The binder covers a patch of a muconolactone Delta-isomerase family protein from Actinomycetes where helices meet several loops. Leucines give this surface a hydrophobic stretch, and acidic side chains and arginines supply charges alongside it.

Target sequence: MEFLVSISLDLNRVPEGQREALLAAEREAALRLGAEGVIVRMWRVRGEARTVGVWRAESDGDLDAALGRLPLRPWLEVTATALEEHYADPGR

The starting design is a helical minibinder of 64 residues: MSEFERRAAEIVAEALRESPGVALSPEAVRRIRYIVLIYLDMGGDVEEARELARELIRKAREAQ

The predicted pose of the binder on its target:
């Protein structure tokens, strides 16, 4: 099951003393999720301080658990939309 | 060098020019660039990235 996930971070909400360590840990966690096939694709949105990506999980609950593996999760604004196959998708 | 790597380097270079002070080791500068790059790669705002660079430079100078 795939989800379209939009993520943004308000850095001002992250405690100053923790920003460096949390950002480094976030990158490591995101790379591991990518290696596991949980994060399938990721893009920056041009002109906005936001990313969008395709995440793979078996349920909404499994997606929430995967997002919870991101160290910055408490400060992320996350929107997720569950996706289904479309007959016109050239990647089918 | 990717566009994001170049952008991070520019942000840190600008922050260093704006705030003259004790010289940072090459390792400290590389670490600061790396953290700024991470923030930009996750969709971080450019103006917030500038503030992050200033914070990290200040902290690195205090630690030397």

On the binder's second helix, I35, I38, Y39 and M42 together cover target L9, L11, L23 and L72. A loop then passes target A49 and R50, and the third helix lies against target L11, E16 and R19.

Each mutant is made from, and compared with, the best design so far, called the reference. All structures and effects on binding are computed predictions, not measurements.

The first mutant is Y34E+D45I. Binder Y34, in the second helix, rests on target R27, while D45, in the loop, grazes target A49. The pair is computed to be neutral, so the starting design remains the reference. E34 finds no stable partner, whereas I45 settles against A49. A loss and a gain may cancel, or neither may matter much.

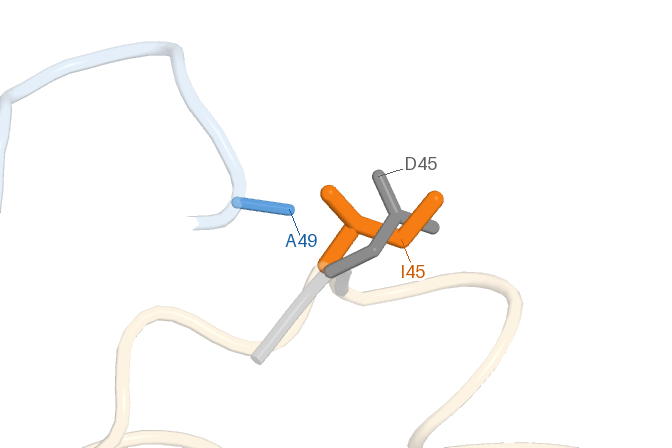
D45I beside target A49, with the old side chain gray, the new one orange and the target blue. In every panel, a dashed line is a polar contact in that particular model; a bond that most other predictions lack is treated as absent in the text.

In F4H+K59Y, the first helix gives up a phenylalanine that leans on target R44, and the third a lysine hydrogen-bonded to the backbone of target E16. This is computed to be strongly unfavorable. The binder can no longer be placed reliably on the target, so there are no contacts to show which replacement is responsible.

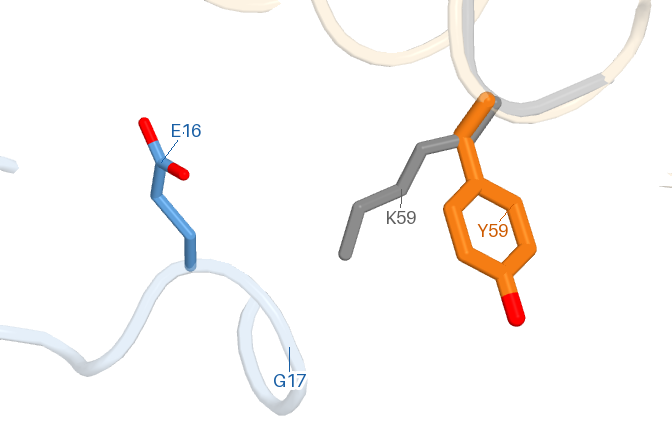
K59Y laid onto the reference pose, near target E16 and G17.

R31Q+L56Q alters two binder residues facing target E20: R31 forms a salt bridge with it, and L56 just reaches it. The computed effect is strongly unfavorable, and the binding arrangement becomes uncertain. Losing the charge pair is a plausible cause, since glutamine is neutral, but L56Q may also contribute.

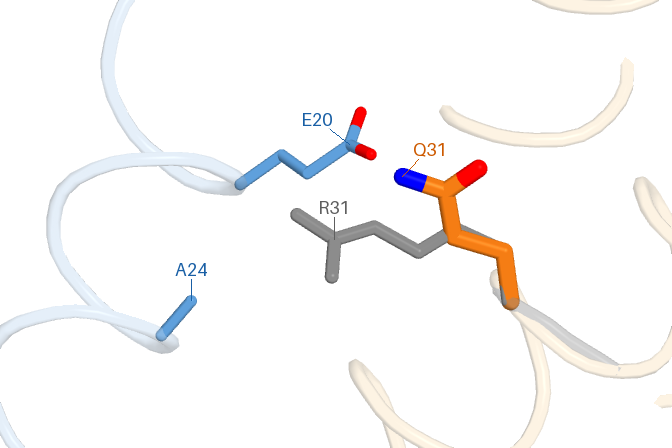
R31Q superimposed on the reference pose, with target E20 and A24.

E48Q replaces a third-helix glutamate that only brushes target L11 and N12. It is computed to be favorable and becomes the reference. Q48 lies against target D10 and L11, hydrogen-bonding to D10 and to the L11 backbone. The likely reason is that an amide keeps glutamate's reach but can donate hydrogen bonds, and is not repelled by the aspartate.

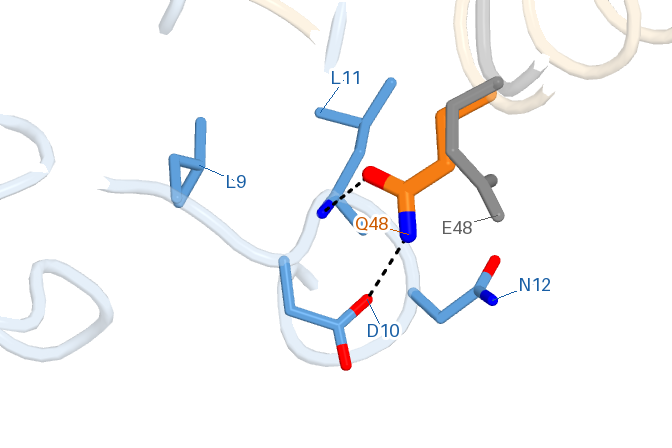
E48Q with target L9, D10, L11 and N12.

D45Q+Q48K exchanges that glutamine for lysine and also replaces the loop aspartate near target A49. The combination is computed to be highly unfavorable. Q45 still hardly meets A49, while K48 leaves target D10 and L11 to hydrogen-bond with N12. The backbone hydrogen bond between binder G43 and target R50 also disappears. The new bond probably cannot repay these losses.

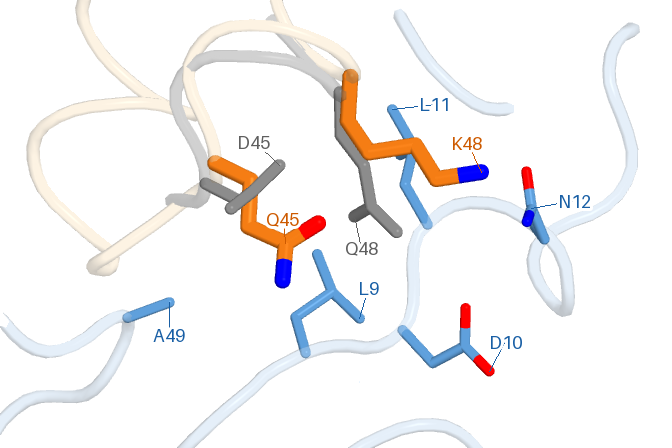
D45Q+Q48K with target L9, D10, L11, N12 and A49.

L56A shortens a third-helix leucine that, in the current reference, sits against target E20. The replacement is computed to be unfavorable. Alanine scarcely reaches E20, and although binder K59 gains a hydrogen bond to the backbone of target G17, the leucine's packing appears to be worth more.

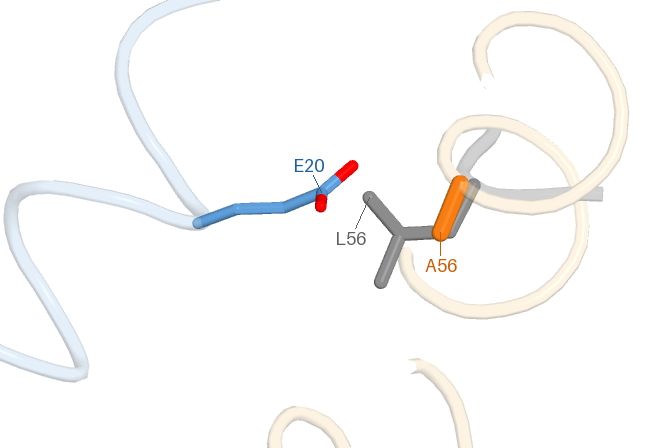
L56A opposite target E20.

G44Y puts an aromatic ring on a loop glycine that makes only glancing contact with target A49. The computed result is strongly unfavorable, with no dependable placement of the binder. Tyrosine may be too bulky here, or the loop may need backbone angles that glycine adopts most easily.

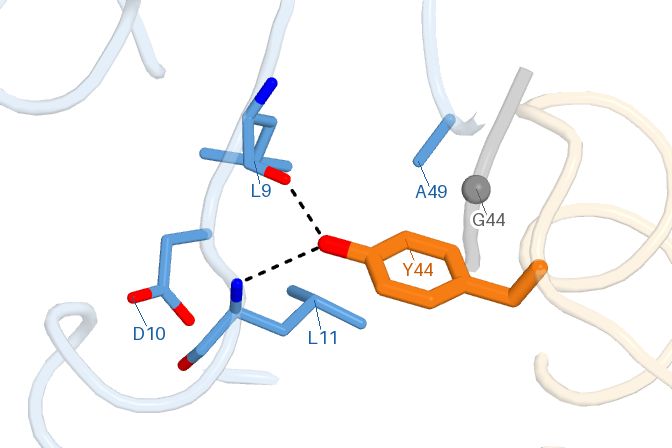
G44Y with target L9, D10, L11 and A49.

Both replacements in E55K+L56M lie in the third helix. Binder E55 forms a salt bridge with target R19 while lying close to the like-charged E16, and L56 contacts target E20. This mutant is computed to be unfavorable. M56 keeps the E20 contact and K55 still touches E16, but K55 now puts positive charge beside R19, and binder R58 loses its salt bridge to E16. The charge reversal is the likelier cause, though it is not tested alone.

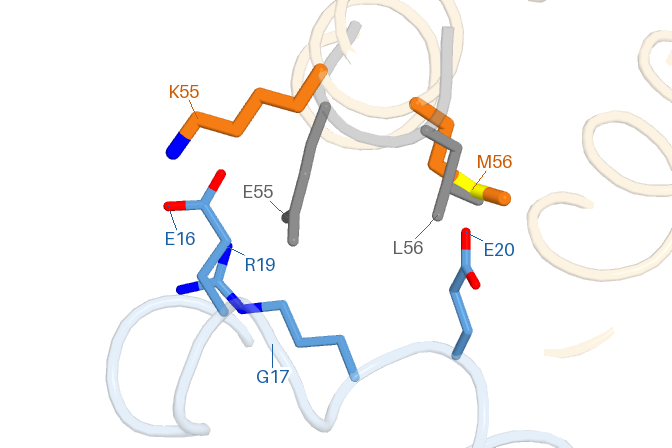
E55K+L56M with target E16, G17, R19 and E20.

D45M changes only the loop aspartate that skims target A49. Predicted binding is essentially unchanged, and the reference stays. Methionine does pack against A49, which suggests that closer contact there is not enough by itself.

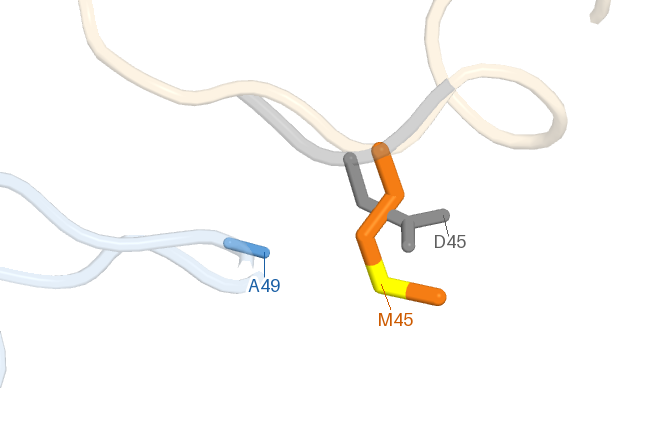
D45M next to target A49.

F4M+L52F replaces the binder phenylalanine on target R44 and a third-helix leucine nestled against target L11 and L23. Together they are computed to be unfavorable. M4 retains R44, F52 touches both leucines and target R19, and binder K59 gains a hydrogen bond to the target E16 backbone. However, binder Q48 loses its packing against L11, so the larger ring may crowd its neighbor.

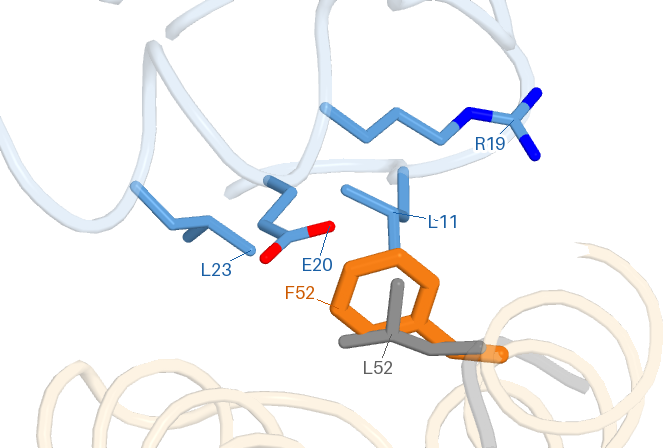
L52F among target L11, R19, E20 and L23.

R58L removes the third-helix arginine that pairs with target E16. The computed effect is neutral, and the replacement is not kept. L58 makes no lasting contact with the target, so this salt bridge seems dispensable, as charge pairs exposed to water often are.

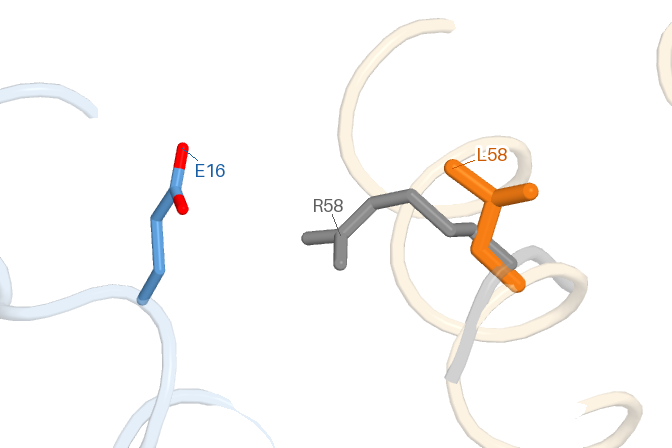
R58L near target E16.

M42N acts on the second helix, where the methionine fits against target L9, E26 and L72. It is computed to be unfavorable. Asparagine makes only faint contact with these residues and with target I7, S8 and T51. It is probably too short and polar to fill a site lined partly by leucines.

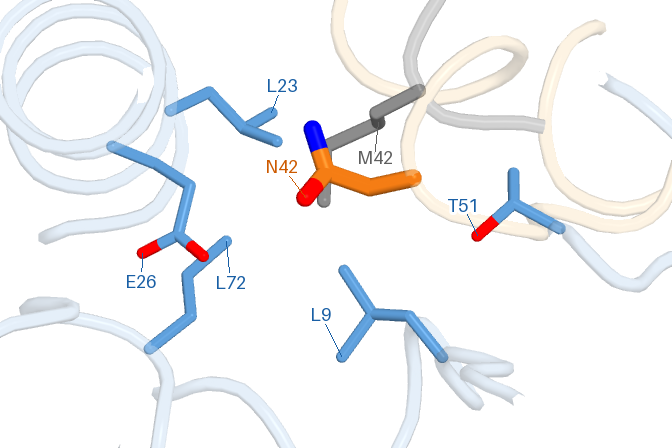
M42N with target L9, L23, E26, T51 and L72.

L40I+M42Y replaces the same methionine, along with a nearby binder leucine in marginal contact with target R44. Here the computed outcome is unfavorable. I40 makes a backbone hydrogen bond to R44, and Y42 packs against target L9, E26 and L76, hydrogen-bonding to E26 but losing L72. A rigid ring may fit less well than flexible methionine, although L40I could share the blame.

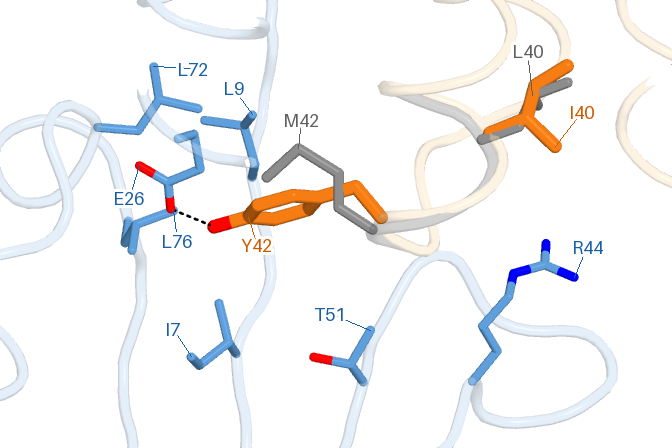
L40I+M42Y with target L9, E26, R44, L72 and L76 among the residues drawn.

In F4T+G43R, the outgoing residues are the phenylalanine on target R44 and the loop glycine whose backbone bonds to that of target R50. The pair is computed to be strongly unfavorable. Yet T4 hydrogen-bonds to R44, while R43 keeps the R50 bond, adds bonds to the backbones of target L9 and A49, and packs against both and D10. These contacts do not explain the result.

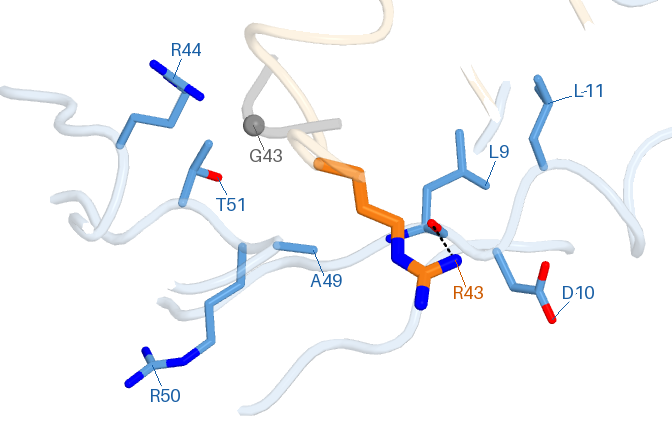
G43R with target L9, D10, A49, R50 and their neighbors.

Q48Y+R58E replaces the binder glutamine bonded to target D10 and L11 and the arginine paired with target E16. This is computed to be unfavorable by a wide margin. Y48 touches L11 and hydrogen-bonds to target N12 but abandons D10. E58 has no consistent partner, and binder K59 gains a salt bridge to target E20. Since R58L is tolerated, the lost glutamine bonds or the new negative charge near E16 are likelier causes than the missing arginine.

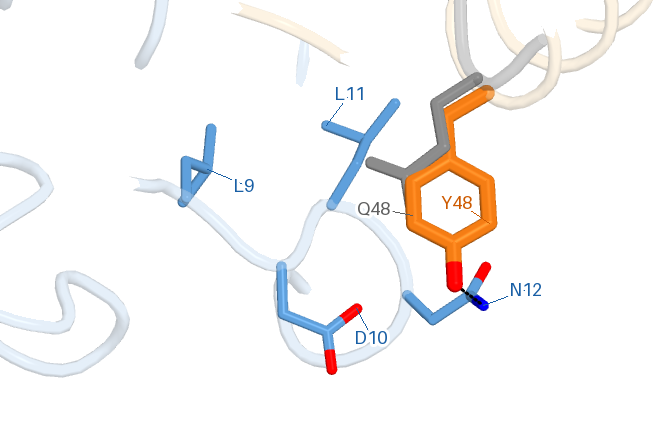
Q48Y with target L9, D10, L11 and N12.

F4I+D45H replaces the phenylalanine resting on target R44 and the aspartate lightly touching target A49. The mutant is computed to be favorable and becomes the reference. I4 largely withdraws from R44, while H45 packs against A49. Methionine makes that contact without benefit, so the gain may come from something particular to histidine, from I4, or from both.

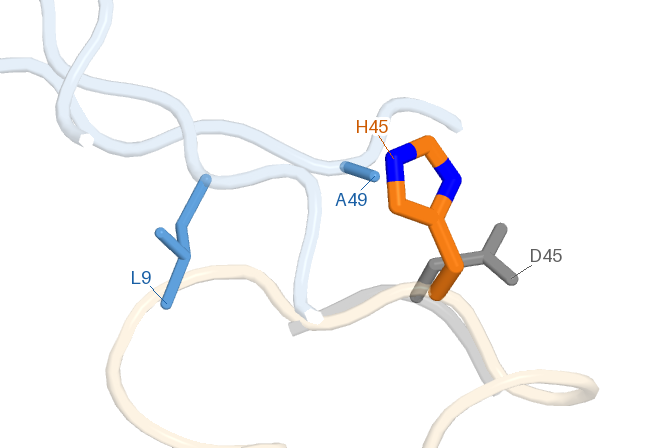
D45H with target L9 and A49.

The best design overall carries F4I+D45H+E48Q. Its interface is predicted with confidence, and its binding is computed to be far more favorable than that of the starting design.

Final sequence: MSEIERRAAEIVAEALRESPGVALSPEAVRRIRYIVLIYLDMGGHVEQARELARELIRKAREAQ

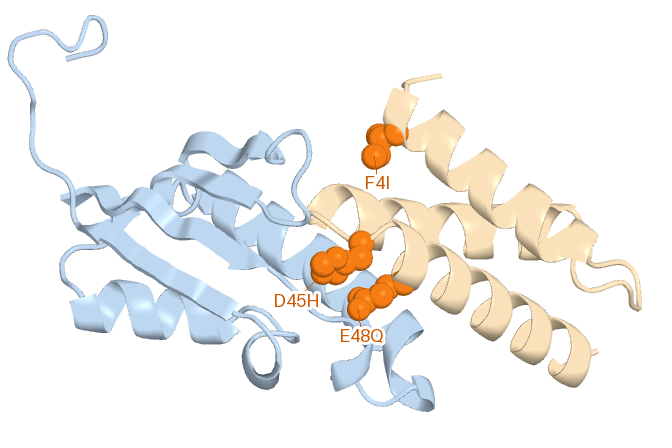
The final complex, with the target pale blue, the binder pale orange and the side chains of F4I+D45H+E48Q as orange spheres.

For this target, the predictions favor a hydrophobic center, with binder I35, I38, Y39, M42 and L52 covering target L9, L11, L23 and L72, although the first three are never varied. Methionine is preferred to a short polar residue at binder position 42, and leucine to alanine at 56. The clearest gain is a neutral amide at 48 that hydrogen-bonds to target D10 and the L11 backbone. The favored design also keeps binder R31 opposite target E20 and binder E55 opposite target R19, retains the loop glycines 43 and 44, and combines I4 with H45. Binder R58 appears optional.

The predictions discourage a bulky residue at binder position 44. On the weaker evidence of paired replacements, they also discourage arginine at 43, aromatic rings at 42, 48 or 52, lysine at 48 or 55, and loss of the charge at 31. Extra contacts alone do not reliably improve predicted binding on this surface.